The starting design is a 118-residue nanobody that sits against a largely helical face of uridine kinase from Bacillaceae, with its CDR3 reaching onto neighboring strands and loops. Every structure and effect described here is a computed prediction, untested by experiment.

Target sequence: MENIVLNIISKAKIDNRFILGIDGLSRSGKTTLVKKVSKDSQDKKTPFYVFHMDDHIVEHDKRYNTGYKEWFEYYHLQWDVQWDVQWLIDHFFKKLKEASELKLPFYDKESDTPIYRNIKLSSKCIILIEGVFIQRSEWKRFFDYVVFLDCPRDKRFLRESSSTQKNVEKFRNRYWKAEDYYLITEGPINQADLVIKEKERF

Starting nanobody: QVQLQESGGGLVQAGGSLRLSCAASGYTFSITAMGWYRQAPGKEREFVAAIDTDGYTIYADSVKGRFTISRDNAKNTVYLQMNSLKPEDTAVYYCAALVRDEFIRFYWGQGTQVTVSS

Computed backbone of the complex, before any changes:
């Protein structure tokens, strides 16, 4: 899996920046893959930067118990209280090709607040962005290449906590409903440049 | 495999109505949602409407109130009732099916032309 991504990066003609998206549903192994690719790319001819979309979510009370359905909260409200996700477009995605520095909020679980950090970007670099729902129409144009990780739902569900696994209907109404919404309305399987299927193996 | 067979496209005057049908065949028990996309000349394919196996419907903002999606579960068929048609609704309409078993698969139909004259 990581060798396929390393090959994509090695073949990229990097005159400026190369923006690679790693898409997949929750618990599909995106974060682990990106960490391995980053570590194994320490040949260091080209700087690597990694962004995890879950670092840029809003406070808990803005994405839970909002009066909207749980799947709507998960799909539309994770990164902005407004469902157009416009803040990340203006302050992150639009800046990726040109900006030498980004100022971004990082969500801190312990305080349930954003902590702003400055990130310096090289003019020639590889930028990996991983997250759920990254091929939504508002964001998809900002990627040079997108890989979708297709991991079986049963395998992904086994990676959830034991307490989550005991309440399947609540989990279905928030996460699986939002996944199906994403899959049918945005068609990420058909629009990704590559789909990698994870076989059921331990 | 899932095969999708579309019908009901054609030429209609502005303000008119048209009903599209899409019948699914093959391994249809794993279909979790069906819907419609459209593509106008020179434009990207865009989402129109979908319905899942529980009967939940989703519409693009541009068609809300004018289009209605429905499903006949016994026939594995979805319908798109298109009312108050406008010239900007002119496009090739593609049926889509989302299939989920071990892996995710997304199937397209061949498309059916809808032309709305002024």
């Amino acid at each position: 899996m990581e060798n396929i991504v390393l090959n994509i990066i090695s073949k990229a003609k990097i005159d400026n920046r190369f923006i690679l998206g790693i898409d997949g549903l929750s618990r599909s192994g995106k974060t682990t893959l990106v960490k391995k690719v980053s570590k194994d790319s320490q040949d260091k001819k080209t700087p690597f930067y990694v962004f995890h979309m879950d670092d840029h979510i809003v406070e808990h009370d803005k994405r839970y118990n909002t009066g909207y359905k749980e799947w709507f909260e998960y799909y539309h409200l994770q990164w902005d209280v407004q469902w157009d996700v416009q803040w990340l477009i203006d302050h992150f995605f639009k800046k990726l090709k040109e900006a030498s520095e980004l100022k971004l909020p990082f969500y801190d679980k312990e305080s349930d607040t954003p902590i702003y950090r400055n990130i310096k970007l090289s003019s020639k670099c590889i930028i990996l962005i991983e997250g759920v729902f990254i091929q939504r129409s508002e964001w998809k144009r900002f990627f040079d290449y997108v890989v979708f990780l297709d991991c079986p739902r049963d395998k992904r569900f086994l990676r959830e906590s034991s307490s989550t696994q005991k309440n399947v209907e609540k989990f279905r109404n928030r996460y699986w409903k939002a996944e199906d919404y994403y899959l049918i309305t945005e068609g990420p399987i058909n629009q990704a440049d590559l789909v990698i299927k994870e076989k059921e193996r331990f | 495999q899932v095969q999708l067979q579309e019908s009901g496209g054609g030429l209609v005057q502005a303000g008119g109505s048209l009903r599209l049908s899409c019948a699914a065949s093959g391994y249809t028990f794993s279909i979790t949602a069906m819907g419609w996309y459209r593509q106008a000349p020179g434009k990207e394919r865009e989402f129109v409407a979908a319905i899942d196996t529980d009967g939940y419907t989703i519409y693009a903002d541009s068609v809300k109130g004018r289009f209605t999606i429905s499903r006949d579960n016994a026939k594995n068929t979805v319908y798109l009732q298109m009312n108050s048609l406008k010239p900007e609704d002119t496009a090739v309409y593609y049926c889509a099916a989302l299939v989920r078993d071990e892996f995710i698969r997304f199937y397209w139909g061949q498309g059916t032309q809808v032309t709305v004259s002024s």

Numbering is sequential along each chain and follows no antibody scheme. The nanobody's Ala33, Tyr37, Phe47, Ala50 and Ile58 gather around target Tyr181, Ile184 and Thr185, while its Asp52 pairs with target Lys177. In CDR3, Arg100 forms a salt bridge with target Asp180, Phe103 lies against target Pro152 and Lys197, and Ile104 nestles among target Phe148, Leu183 and Ile189. Each variant is built on the best design so far, called the reference, and compared with it.

In simulations of the complex, the Phe103Tyr variant binds about as favorably as the reference. The ring keeps its place against target Asp150, Pro152, Lys197 and Glu198, and tyrosine adds hydrogen bonds to the target backbone at Glu198 and Lys199. These may only repay the cost of displacing water, and the substitution is not kept.

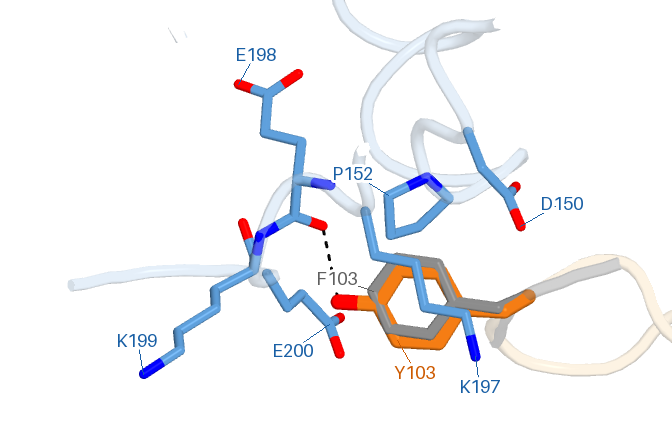
Phe103Tyr near target Pro152, Lys197, Glu198 and Lys199, with the old side chain in gray, the new one in orange and target residues in blue. In every panel, a dashed line is a polar contact in that particular model; only those that persist from model to model count as bonds in the text.

For Phe103Lys, the prediction is sharply reduced binding. The variant cannot be placed reliably on the target. A flexible, charged chain probably fails to replace the ring's broad face, even with acidic target residues nearby.

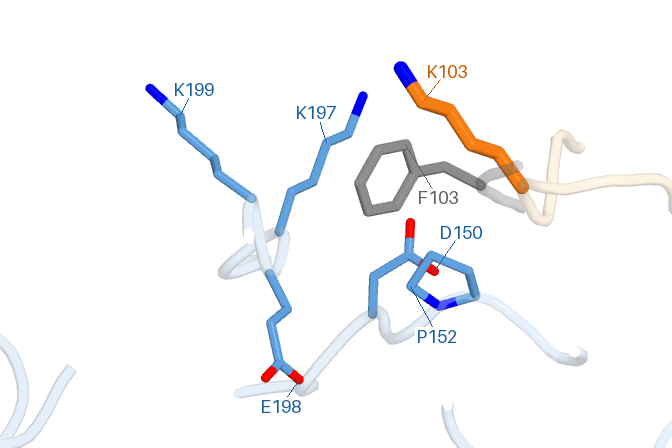
Phe103Lys beside target Asp150, Pro152, Lys197 and Glu198.

With Phe106Ala in place, the modelled binder appears to fall far short of the reference. This CDR3 phenylalanine rests against target Ile184 and Asn190, and cutting it to a methyl group leaves no dependable binding geometry. Its bulk may support the interface or the loop itself.

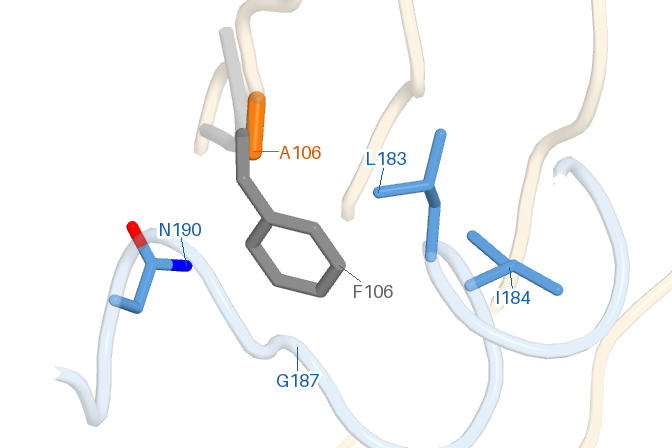
Phe106Ala with target Leu183, Ile184 and Asn190.

Predicted binding by the Tyr56Asp/Glu102Pro/Phe103Tyr variant surpasses that of the reference. In CDR2, a tyrosine that grazes target Lys69 gives way to an aspartate paired with target Lys177. In CDR3, Pro102 keeps the contact with target Pro152 and replaces a like-charge approach to target Glu200 with packing, while Tyr103 hydrogen-bonds to the backbone of target Glu198. Binder Ala33 loses contact with target Ile184. Better charge matching is a plausible cause, since Phe103Tyr alone changes little, but neither of the other substitutions is isolated. All three enter the new reference.

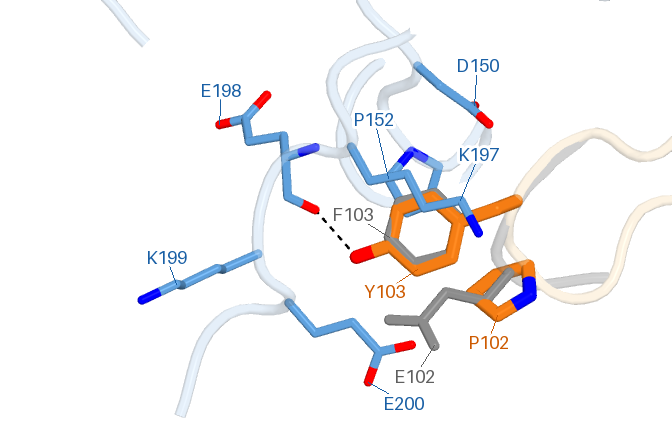
Glu102Pro and Phe103Tyr alongside target Pro152, Glu198 and Glu200.

Leu98Trp/Tyr103Arg/Ile104Leu seems to hurt computed binding severely. In the reference, binder Leu98 touches target Leu183, Tyr103 covers the patch around target Pro152, and Ile104 occupies the adjacent hydrophobic site. The variant has no trustworthy placement, so the loss cannot be apportioned among these CDR3 substitutions.

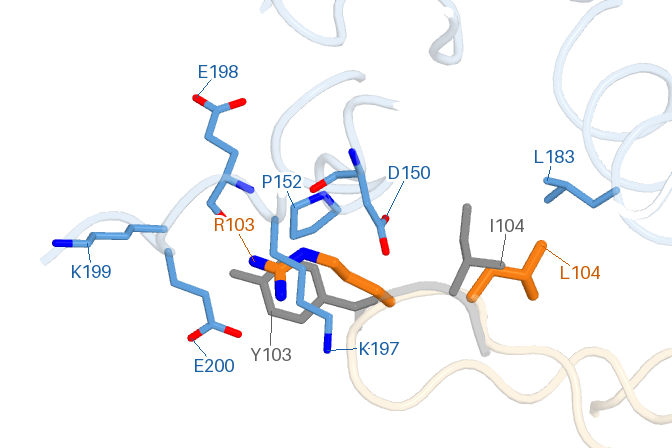
Tyr103Arg and Ile104Leu, laid onto the reference pose, near target Asp150, Pro152 and Leu183.

If Ile104Pro is applied, binding is expected to drop steeply. Besides making nonpolar contacts, Ile104 hydrogen-bonds through its backbone to target Asp150. Proline lacks an amide hydrogen and constrains the chain, so it could disturb both interactions, although the modelled complex is too uncertain to show this.

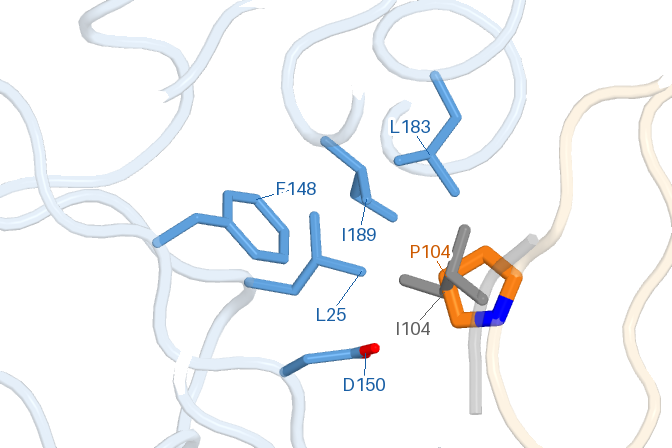
Ile104Pro among target Phe148, Asp150, Leu183 and Ile189.

In simulations, the Ile104Ala variant binds much less favorably than the reference. Alanine reaches only target Leu183, giving up Phe148, Ile189 and Asp150, including the backbone hydrogen bond. Binder Arg100 also loses its salt bridge to target Asp180, and new contacts by binder Asp56 and Leu98 do not compensate. A larger nonpolar side chain seems necessary to anchor the loop.

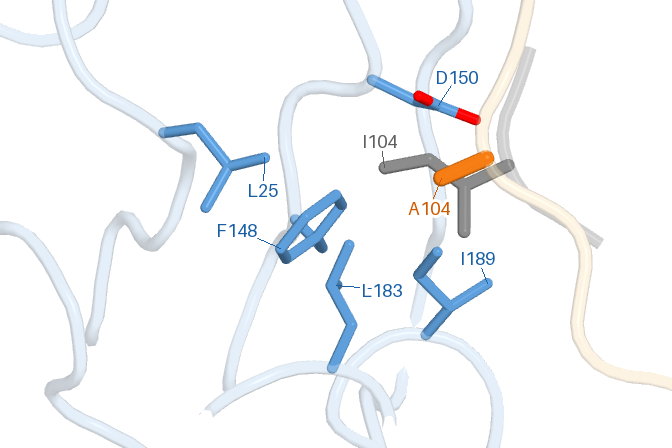
Ile104Ala facing target Phe148, Leu183 and Ile189.

For Pro102Gly/Tyr103Arg/Phe106Tyr, the prediction is greatly reduced binding. Gly102 only skims the surface that proline covers. Arg103 hydrogen-bonds to the target backbone at Asp150 and Glu198 but leaves target Pro152, and Tyr106 shifts to target Leu183 and Ile189. Meanwhile binder Ile104 loses its hold on target Asp150, and binder Tyr37 its bond to target Thr185. The new polar contacts apparently cannot offset a less well seated CDR3, though no single substitution can be blamed.

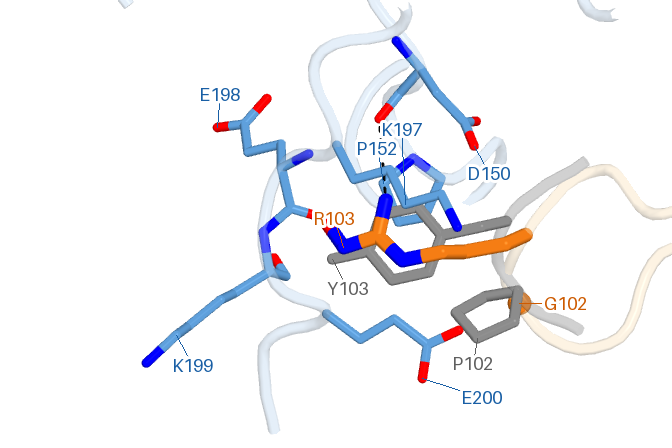
Pro102Gly and Tyr103Arg near target Asp150, Pro152, Glu198 and Glu200.

With Ile58Ala in place, the modelled binder appears to outbind the reference. This CDR2 position keeps target Tyr181 but releases Thr185, as does binder Tyr37. In return, binder Ala33 regains target Ile184, Asp56 adds a salt bridge to target Lys69, and Leu98 meets target Asp180. The smaller side chain may let the surrounding surface settle closer, and the variant becomes the reference.

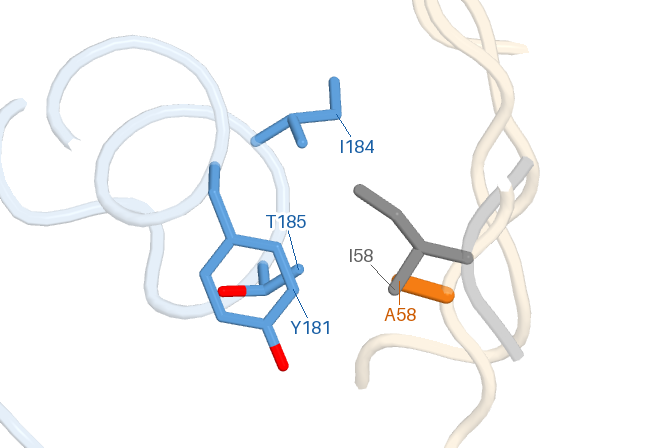
Ile58Ala opposite target Tyr181, Ile184 and Thr185.

Predicted binding by the Asp56Glu/Leu98His/Tyr103Asn variant trails far behind that of the reference. The substitutions lengthen the acid paired with target Lys69 and Lys177, make the neighbor of target Leu183 and Ile184 more polar, and remove the ring beside target Pro152. No reliable arrangement emerges, leaving their separate effects unknown.

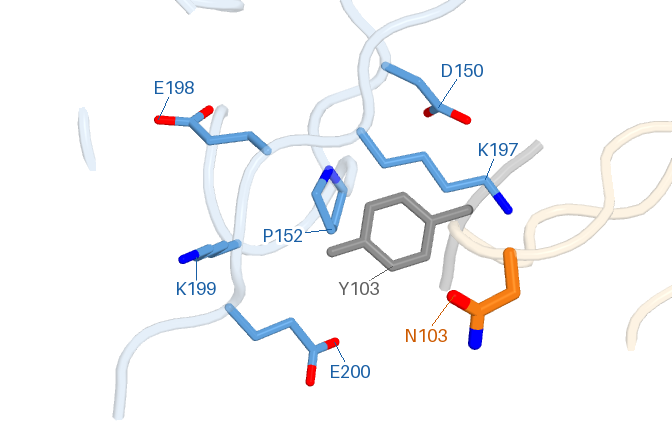
Tyr103Asn, laid onto the reference pose, with target Pro152, Lys197 and Glu198.

Arg100His seems to help computed binding. Arginine forms salt bridges with target Glu179 and Asp180 but brings its positive charge close to target Arg153 and Arg156. Histidine, shorter and mostly neutral, hydrogen-bonds to both Arg153 and Asp180, and binder Thr32 gains a bond to the same aspartate. Relief of repulsion probably outweighs the lost ion pairs. His100 is carried forward.

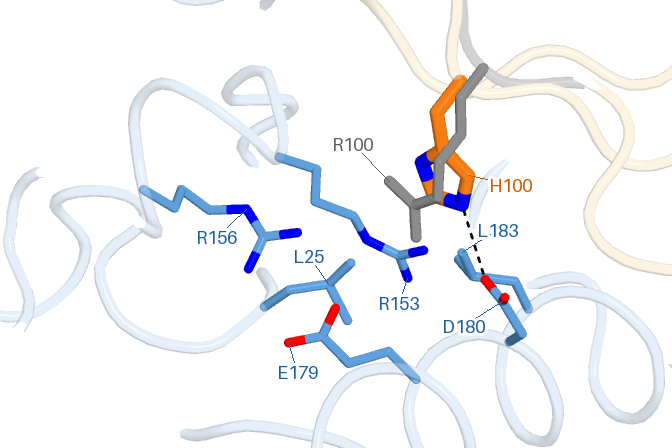
Arg100His amid target Arg153, Arg156, Glu179 and Asp180.

If Gly35Asp is applied, binding is expected to fall sharply. Glycine at the end of CDR1 scarcely reaches target Ile184, whereas aspartate presses against it, and the bond from binder Thr32 to target Asp180 disappears. The likely cost is stripping water from a carboxylate beside a nonpolar side chain.

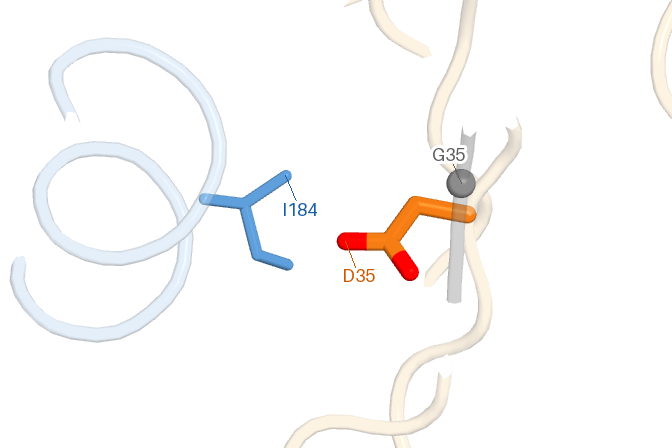
Gly35Asp next to target Ile184.

In simulations, the Asp54Glu variant binds about as favorably as the reference. The longer CDR2 acid keeps its salt bridge to target Lys177, loses the one to Arg172 and approaches the like-charged target Glu169. These contacts suggest a penalty and do not explain the tie. Asp54 stays.

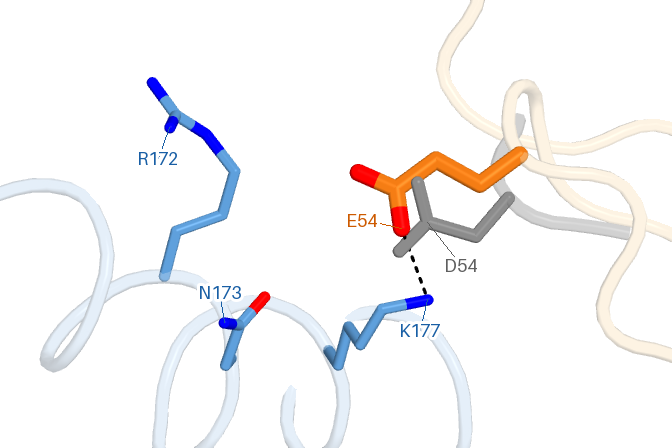
Asp54Glu with target Arg172, Asn173 and Lys177.

For Gly35Ala, the prediction is essentially unchanged binding, and glycine is retained. Alanine meets target Ile184 as aspartate does, which suggests that aspartate's penalty comes from its charge or greater size.

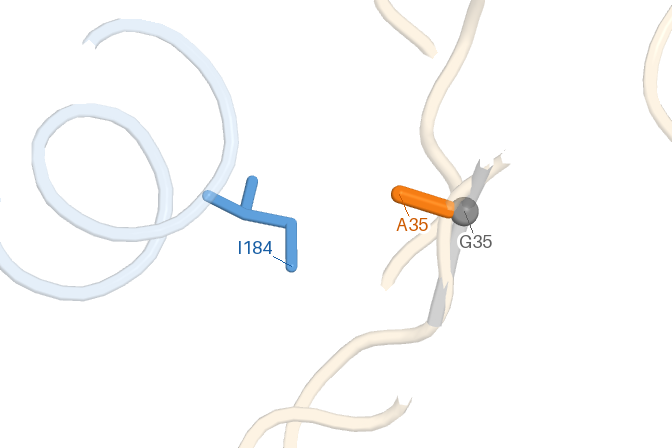
Gly35Ala next to target Ile184.

With Ile104Leu in place, the modelled binder appears to match the reference. Leucine preserves the contacts with target Phe148, Leu183 and Ile189 and the backbone bond to Asp150, while packing shifts at binder Leu98 and Phe106. The site seems to accept either branching pattern, making leucine an unlikely sole cause of the loss with Leu98Trp/Tyr103Arg/Ile104Leu. Isoleucine remains.

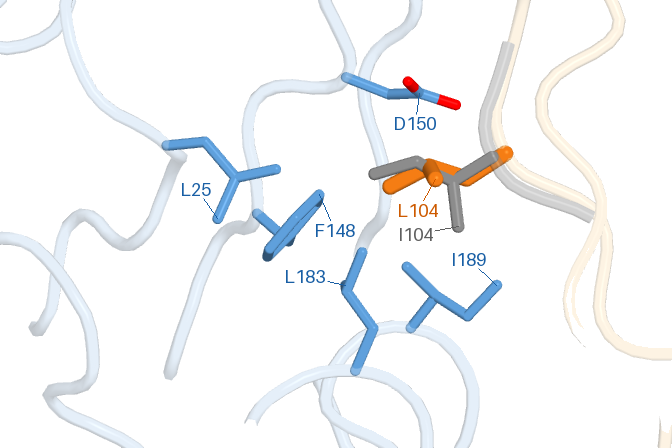
Ile104Leu among target Phe148, Asp150, Leu183 and Ile189.

Predicted binding by the Phe106Ile variant resembles that of the reference. Phenylalanine now lies against target Leu183 and Ile184, while isoleucine merely brushes Leu183. Direct contacts therefore do not explain why isoleucine is tolerated and alanine is not; hydrophobic bulk may help shape CDR3. Phe106 is kept.

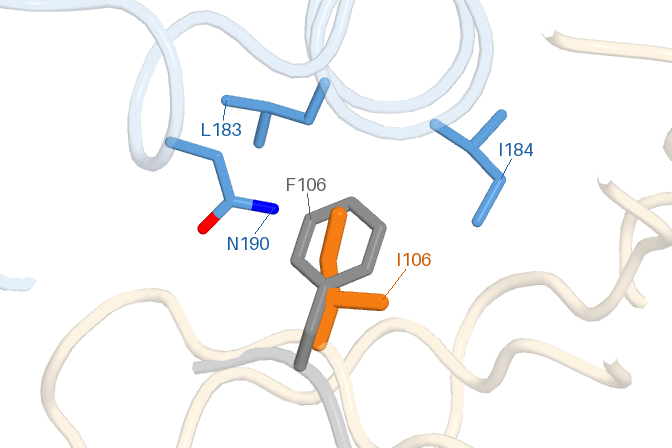
Phe106Ile near target Leu183, Ile184 and Asn190.

The best design is Tyr56Asp/Ile58Ala/Arg100His/Glu102Pro/Phe103Tyr. It is predicted to bind far better than the starting nanobody, and its interface is modelled with confidence.

Final sequence: QVQLQESGGGLVQAGGSLRLSCAASGYTFSITAMGWYRQAPGKEREFVAAIDTDGDTAYADSVKGRFTISRDNAKNTVYLQMNSLKPEDTAVYYCAALVHDPYIRFYWGQGTQVTVSS

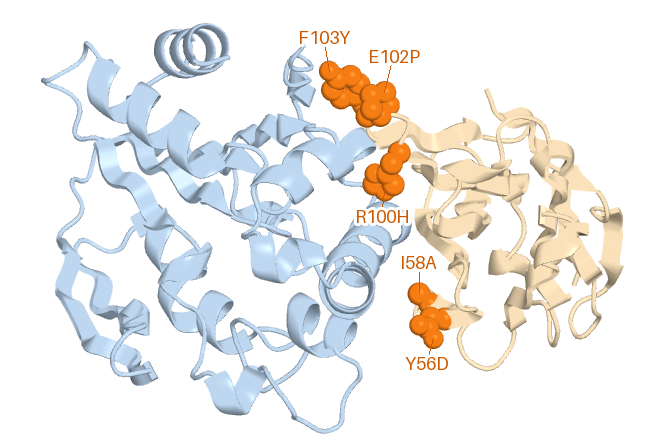
The final complex, with the target in pale blue, the binder in pale orange and side chains that differ from the start as orange spheres.

Against this target, the predictions favor a CDR3 anchored by an aromatic ring at binder position 103 and by isoleucine or leucine at 104, whose backbone bonds to target Asp150. A sizeable hydrophobic residue suits position 106. Nearby, they favor avoiding like charges, with histidine at 100 between target Arg153 and Asp180 and, on less direct evidence, proline at 102 beside target Glu200. The preferred CDR2 offers acids at 52, 54 and 56 to target Lys69, Arg172 and Lys177, and a small side chain at 58. Binder residues around target Ile184 are best kept largely nonpolar, with glycine or alanine at 35. The choices to avoid are aspartate at 35, lysine at 103, proline or alanine at 104, and alanine at 106, and every combination tried that removes the ring at 103 is also predicted to bind far worse.